Mutations in a minibinder against a Mytilus DZIP3-like HEPN domain-containing protein

The target was a DZIP3-like HEPN domain-containing protein from Mytilus.

Target sequence: MLIFTAVRLKREEHQPVRNSELTTDEVNYLRMIHLLVRVACPVVRMYFDKEIQPDQLRKTLDKYRSEMVTRYRKKDTIINDSQWSLLYGPYIGQKVTSNDFDIRLMTYLLSTLAHIEVGDVYPVYSNTSIHAMLSRIQLISNETLRNFEGKLSGYKFNKNWDCIGQTDFLC

Starting binder sequence: MTKEEKEKLRRRIWKTYLDVKKDFPDGVGGDVKEYEVDDDGVYFLFQVKAEYLDEYFEFLIKLAKEVRKVLND

Here is the predicted structure of the unmutated complex.
């Protein structure tokens, strides 16, 4: 199983110098990436495979090809060129597996192919639905990807960890 | 940064990645699918095998430290 991860590493502008050590906030950023890959991604894939059965994935993608092509051409999509080739590569009937998908691709496809609402606003804390869990994971994943500073406070890390942990799937 | 300086830095970053990768099992960090260097830092897109996710965190920490040295030089 292959997982794509994006990592940003930045010049240190605030500290004098030749110090190779990472700050706590920089370590938290890298730990967040790891948590998304190790914990969140497998959980989302399990739900993805339940909603879009592995043996129906090619057929479902083909059913929605016209809409997907339109979004891709308008750049109204998060799908990069490598992922596009995984989904709609050069060969008709090309095999495709969710094992090659990251969180953002899976939540995008759940929304576009299965019409499962994955929100762009944090759900109220008391909402324990699978939809709310997917929304929190997508938001954390997007925030981590767009984190150009490569730093994450301990407070924000712990908040994200609580969102991603095992609590939401038990209900 | 000039095109020549950017290309020199890009090559140093690639060498750094290769040097760090040697200390980890084949497949940790996988193939680098993309990387870019700009005035602010470095972006990597990694492809990682799921069986090496524990080693991947250690790889990221070591890579970040070594890349920091290059960027601060």
């Amino acid at each position: 199983m292959l997982i794509f991860t994006a990592v940003r590493l930045k010049r240190e502008e605030h500290q004098p110098v030749r110090n190779s050590e990472l700050t706590t906030d920089e370590v938290n950023y890298l730990r967040m990436i790891h948590l998304l890959v190790r914990v969140a991604c497998p959980v989302v894939r399990m739900y993805f495979d339940k909603e879009i059965q592995p043996d129906q994935l090619r057929k479902t993608l083909d059913k929605y090809r016209s809409e997907m092509v339109t979004r891709y051409r308008k750049k109204d999509t998060i799908i990069n060129d490598s992922q596009w080739s995984l989904l709609y590569g050069p060969y008709i009937g090309q095999k495709v597996t969710s094992n090659d998908f990251d969180i953002r691709l899976m939540t995008y496809l759940l929304s576009t192919l299965a019409h499962i609402e994955v929100g762009d606003v944090y759900p109220v804390y008391s909402n324990t639905s699978i939809h709310a869990m997917l929304s929190r994971i997508q938001l954390i994943s997007n925030e981590t990807l767009r984190n150009f500073e490569g730093k994450l406070s301990g407070y924000k890390f712990n908040k994200n960890w609580d969102c991603i942990g095992q609590t939401d799937f038990l209900c | 940064m000039t095109k020549e300086e950017k290309e020199k830095l890009r090559r140093r970053i690639w060498k750094t990645y290769l040097d760090v990768k040697k200390d980890f099992p084949d497949g940790v960090g996988g193939d680098v699918k993309e990387y870019e260097v700009d005035d602010d830092g470095v972006y990597f897109l990694f492809q990682v095998k799921a069986e090496y996710l524990d080693e991947y965190f250690e790889f990221l920490i070591k890579l970040a430290k070594e890349v920091r040295k290059v960027l601060n030089d």

All structures and binding changes described here were predicted by computation, and none was measured.

The first design, V48M/R68N, was flagged for a predicted loss of affinity. In the parent sequence, binder V48 made a backbone hydrogen bond with target I3, while binder R68, on the second helix, formed salt bridges with target E12 and E26. Asparagine lacks the charge for such pairing, but the variant could not be placed reliably on the target, and neither mutation could be blamed alone.

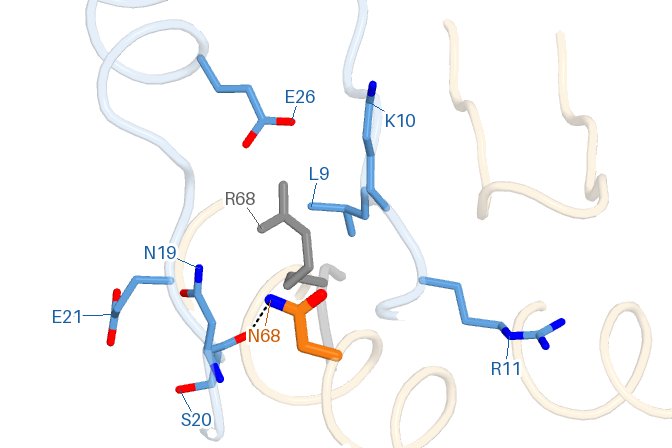
Binder mutation R68N with target K10, E21 and E26, showing the old side chain in gray, the new one in orange and target residues in blue. Throughout, dashed lines are the polar contacts of just the one model drawn; some don't hold up in repeat predictions, and the text doesn't count them.

Making A50F lowered predicted binding. Binder A50, in the loop after the second strand, had rested against target M1 and hydrogen-bonded to its backbone. With phenylalanine, the binding arrangement was uncertain. The ring may have been too bulky for this spot.

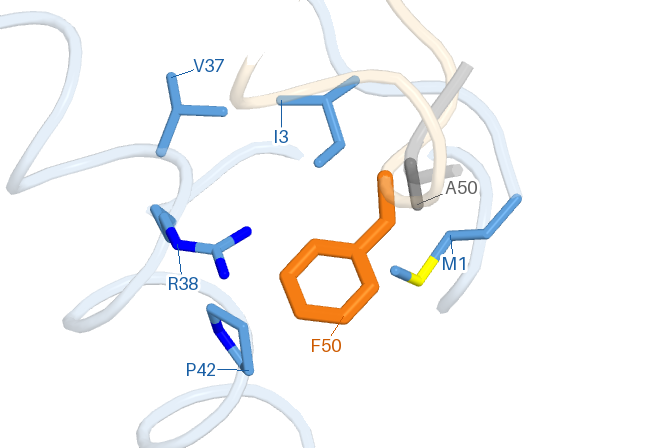
Binder mutation A50F, overlaid on the parent's pose, with target M1, I3, V37 and R38.

In the presence of K65Y, modelled binding appeared about the same. Binder K65, on the second helix, had lain against target L22, whereas the tyrosine only grazed target E21. Binder A64 gained contact with target L9, so either the changes offset each other or the lysine had contributed little.

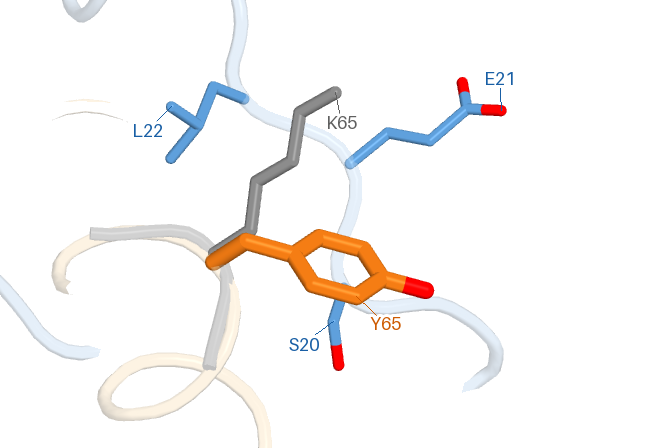
Binder mutation K65Y with target S20, E21 and L22.

When Y56H was applied, binding was predicted to strengthen greatly, and this design became the parent sequence. From the binder's second helix, both tyrosine and histidine touched target T5 and hydrogen-bonded to it. The differences lay elsewhere: binder V42, Y43 and V48 gained packing against target L9, F148 and I3, respectively, while some contacts disappeared, including that of binder F44 with target L9. The smaller ring may have let the neighboring strand settle more snugly while preserving the polar link.

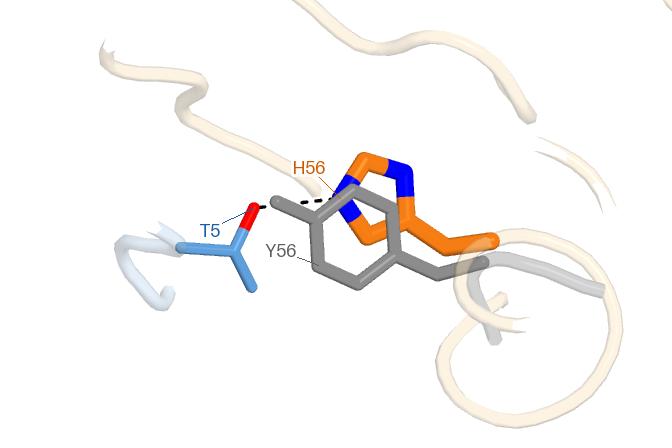
Binder mutation Y56H with target T5, the two binders superimposed.

With L71Y, the binder was expected to hold the target less tightly. Binder L71, near the end of the second helix, had touched target L9, while the tyrosine lay against target R11 instead. Among other shifts, binder V48 lost target I3. Giving up a nonpolar leucine pairing was a plausible cost.

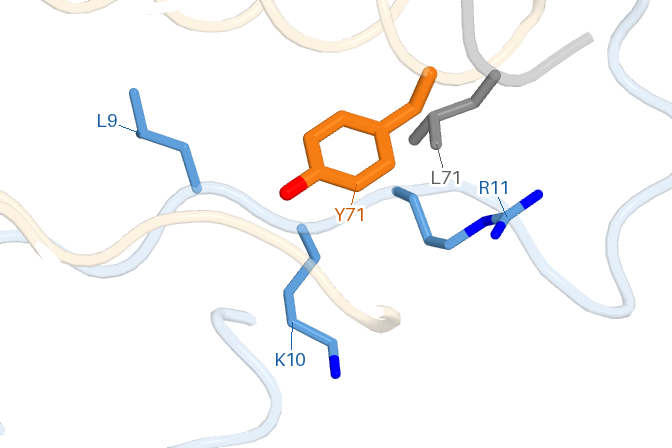
Binder mutation L71Y with target L9, K10 and R11.

The computed effect of V42A was strongly unfavorable for binding. On the binder's second strand, alanine kept the backbone hydrogen bond with target L9 but lost valine's packing against it. Binder L53 and F57 also lost contact with target I3 and I33, respectively. Strand pairing here apparently needed the support of a larger nonpolar side chain.

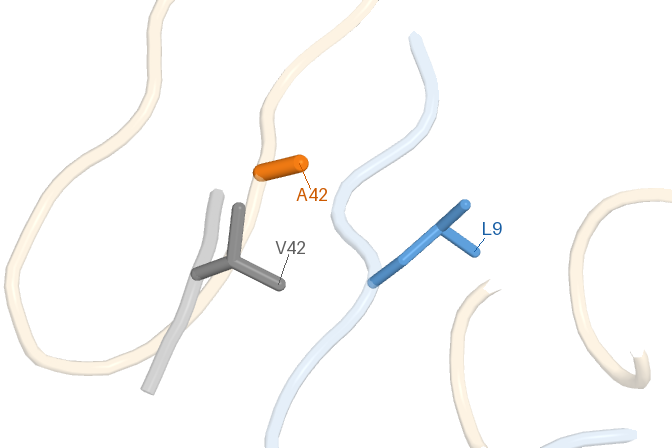
Binder mutation V42A with target L9.

A50S was flagged for lower predicted affinity. The serine retained alanine's contacts with target M1 and added target I3, but among the changes elsewhere, binder V42 lost its packing against target L9 and binder F57 lost target I33. The local contacts did not explain the decline, though those distant losses might have contributed.

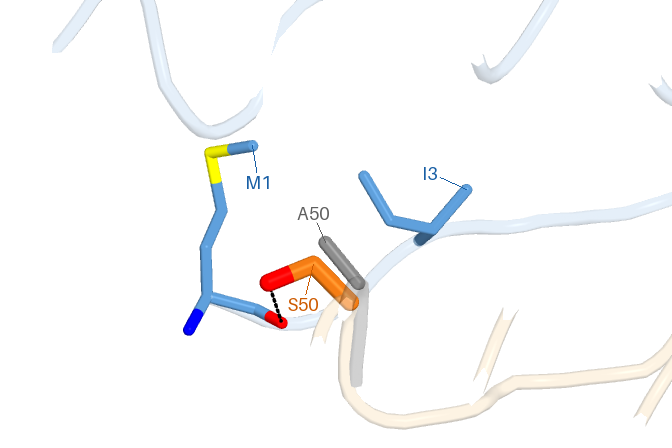
Binder mutation A50S with target M1 and I3, the two binders superimposed.

Introducing F57P sent predicted binding down sharply. Binder F57 had pressed against target L30 and I33, a nonpolar patch on a helix, and the variant had no dependable placement. Proline removes the aromatic ring and cannot donate a backbone hydrogen bond, so it probably disturbed both this contact and the binder's second helix.

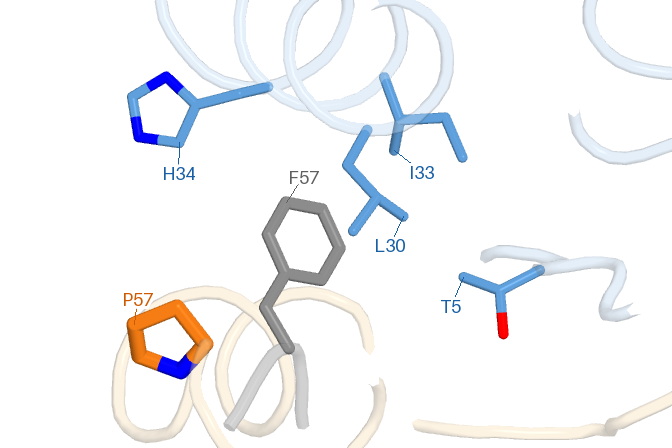
Binder mutation F57P, overlaid on the parent's pose, with target L30, I33 and H34.

In the presence of E36D/Y43D, modelled binding appeared enhanced, and both mutations were carried forward. Binder Y43, on the second strand, had touched target A6, R8 and F148. Aspartate kept only target R8 but formed a salt bridge with it. Binder position 36, on the first strand, had no lasting target contact before or after. The charge pairing was the likelier explanation, although neither mutation was tried alone.

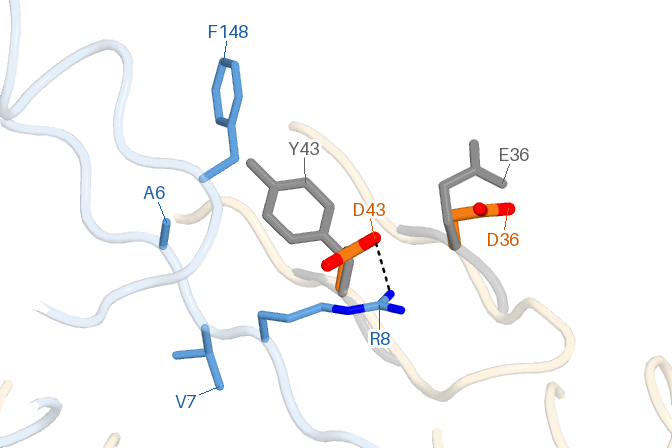
Binder mutations E36D/Y43D with target A6, R8 and F148.

When I61G was applied, predicted binding strengthened, and the mutation joined the parent sequence. Binder I61, on the second helix, had leaned on target L22, while glycine only brushed target E21 and L22. Binder L60 gained contact with target L30. Glycine usually destabilizes a helix, but removing the branched side chain may have allowed this one to sit better against the target.

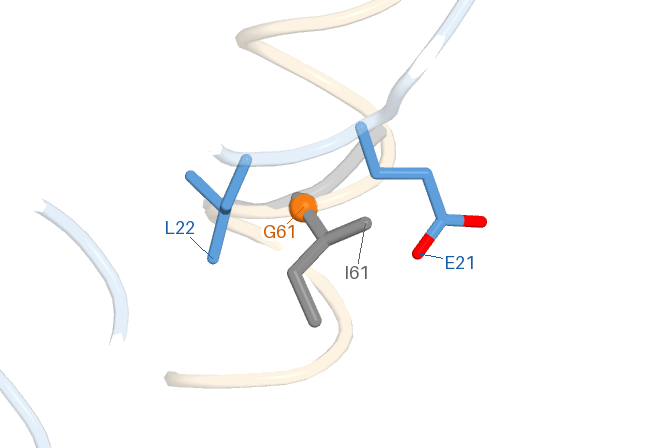
Binder mutation I61G with target E21 and L22.

With D38E, the binder was expected to bind much as before, and the parent sequence was kept. Binder D38, on the first strand, had formed a salt bridge with target R8 that the longer glutamate did not maintain. A new salt bridge from binder D40 to target K10 and a hydrogen bond from binder D39 to target R11 may have compensated.

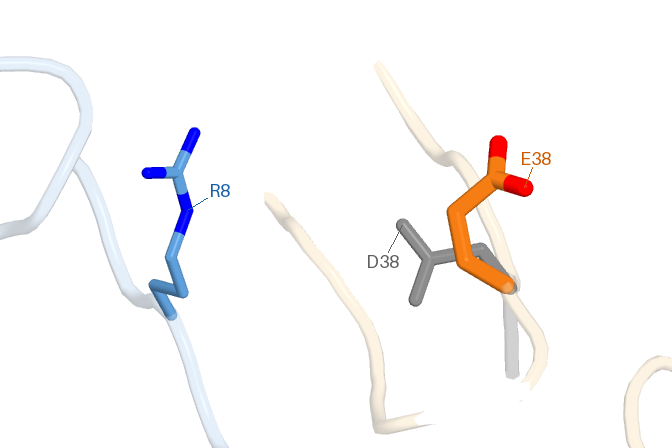
Binder mutation D38E with target R8.

The computed effect of E51S/L53V was unfavorable for binding. Binder L53, early in the second helix, had spanned target I3 on the strand and target H34, V37 and R38 on the helix. Valine reached only I3. Binder loop position 51 made no persistent contact in either form, so the shorter reach at 53 was the more plausible cause, though it was not isolated.

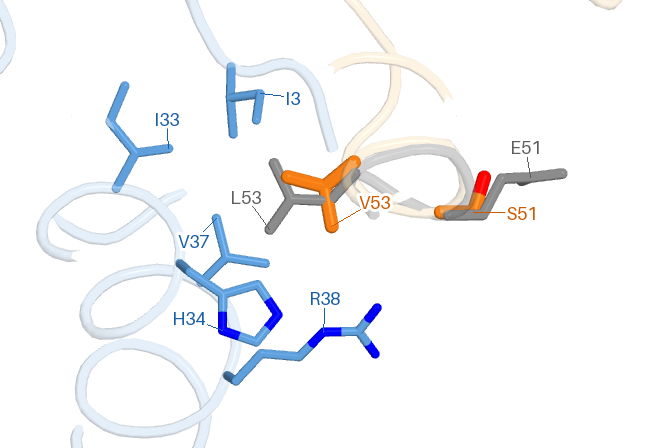
Binder mutations E51S/L53V with target I3, H34, V37 and R38.

K49E registered as roughly neutral for predicted affinity and was not retained. Binder K49, at the end of the second strand, had scarcely reached target M1 and L2. Glutamate hydrogen-bonded to the backbone of the former and packed against the latter, while binder K65 lost target E21. The added contacts brought no evident net benefit.

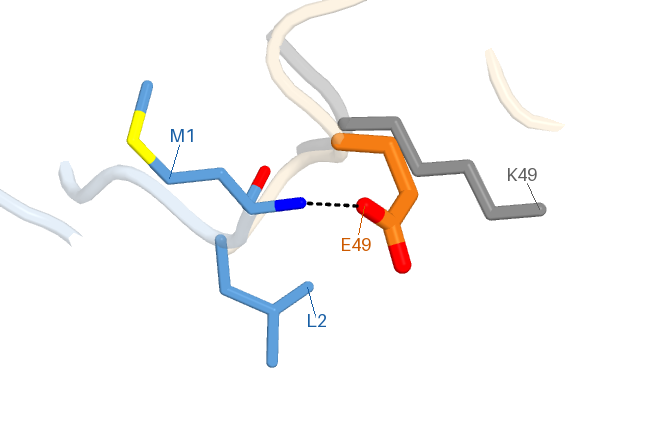
Binder mutation K49E with target M1 and L2.

Making V48W reduced predicted binding substantially. Tryptophan kept valine's backbone bond and packing with target I3, reached target T5 and I33, and hydrogen-bonded to T5. However, binder L45 lost target F4 and A6, and binder L53 lost target I3. The large ring seemed to win its contacts by displacing its neighbors.

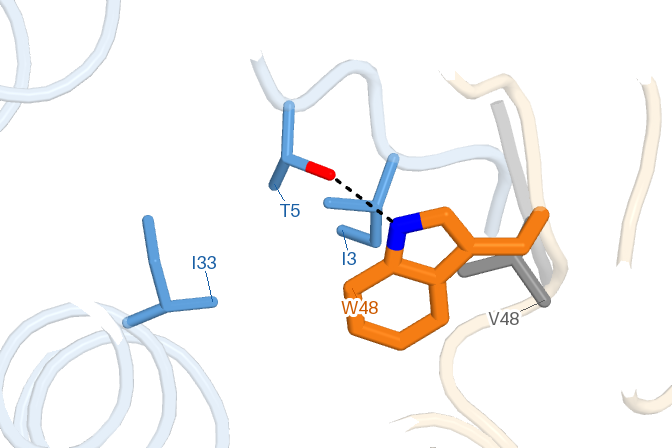
Binder mutation V48W with target I3, T5 and I33.

In the presence of H56F, modelled binding appeared greatly diminished. Phenylalanine still touched target T5 but could not hydrogen-bond to it, and binder V42 and V48 lost their packing against target L9 and I3. Tyrosine had offered the hydrogen bond and also fared much worse than histidine, which suggested that small ring size and polarity mattered together.

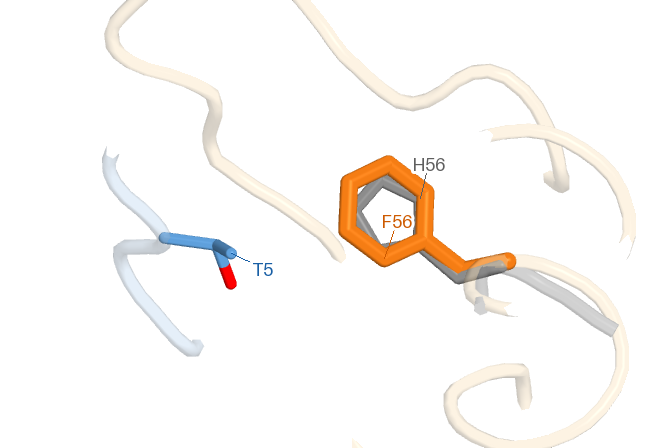
Binder mutation H56F with target T5.

When L9F was applied to the binder, binding was predicted to stay about the same, and the mutation was left out. The leucine, on the binder's first helix, had only skimmed target R11, whereas phenylalanine packed against it. Aromatic rings can pair well with arginine, but this contact apparently added little.

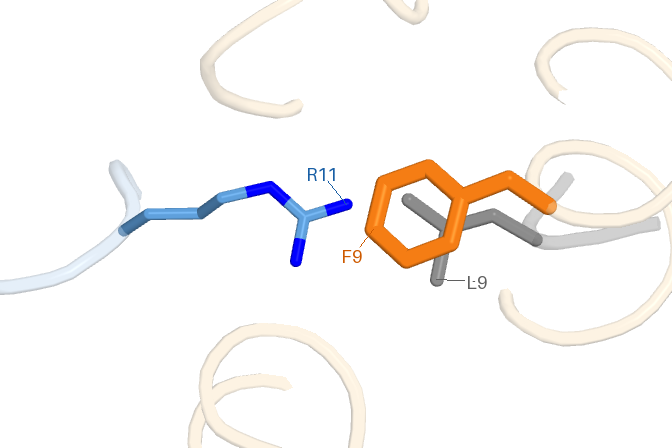
Binder mutation L9F with target R11.

With V42T/F57L, the binder was expected to bind far less tightly. Binder T42 kept valine's contacts with target L9 but brought a hydroxyl to a nonpolar site. Binder L57 kept target L30 and H34 but lost target I33, and binder F46 lost target V7. The added polarity, the missing ring or both could have been responsible.

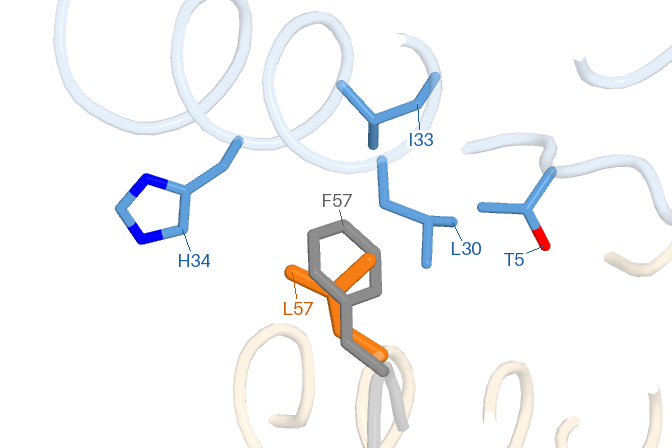
Binder mutation F57L with target L30, I33 and H34.

The computed effect of L53W on binding was strongly unfavorable. Tryptophan gained target T5, L30 and I33 and a hydrogen bond to target H34, but gave up target V37 and R38. Binder V48, H56 and F57 lost their packing against target I3, T5 and I33, respectively. The ring probably intruded on surface that those residues already covered well.

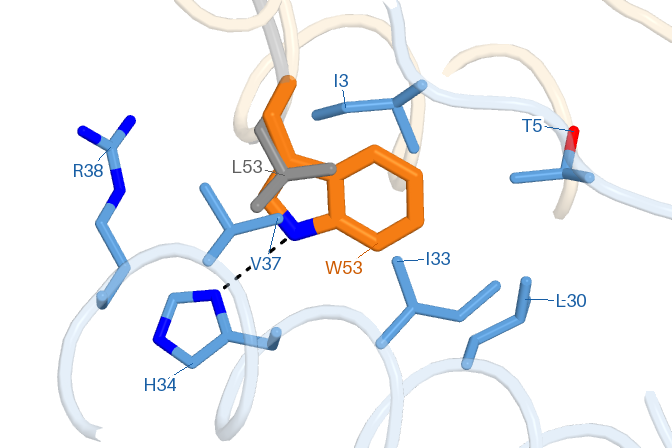
Binder mutation L53W with target I3, T5, L30, I33, H34, V37 and R38.

The best design overall was E36D/Y43D/Y56H/I61G, with a confidently modelled interface and far better predicted binding than the starting binder.

Final binder sequence: MTKEEKEKLRRRIWKTYLDVKKDFPDGVGGDVKEYDVDDDGVDFLFQVKAEYLDEHFEFLGKLAKEVRKVLND

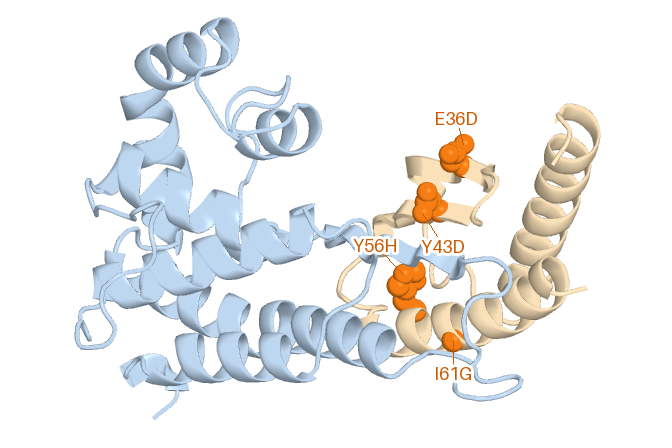
The whole final complex, with the target in pale blue, the binder in pale orange and the side chains changed by E36D/Y43D/Y56H/I61G as orange spheres.

The predictions favored a binder whose second strand and flanking loops paired with the target backbone from M1 to R11, through binder positions 40, 42, 44, 46, 48 and 50. Compact nonpolar side chains suited this seam: valine at binder 42 against target L9, valine at 48 against target I3, and alanine at 50 against target M1. Aspartates at binder 38 and 43 complemented target R8, although the first could become glutamate without evident cost and the second was tested only alongside E36D.

On the binder's second helix, the predictions favored leucine at 53 to span the target's strand and helix, histidine at 56 to hydrogen-bond with target T5, phenylalanine at 57 to cover target L30 and I33, and leucine at 71 against target L9. Glycine was preferred to isoleucine at binder 61. Binder R68 kept a salt bridge with target E26, though its contribution was never isolated.

The changes to avoid, by these predictions, were tryptophan at binder 48 or 53, alanine at 42, serine or phenylalanine at 50, larger rings at 56, proline at 57 and tyrosine at 71. The mutations tried at binder 9, 49 and 65 made little difference. Side chains that left room for their neighbors to pack generally fared better than those that reached more of the target themselves.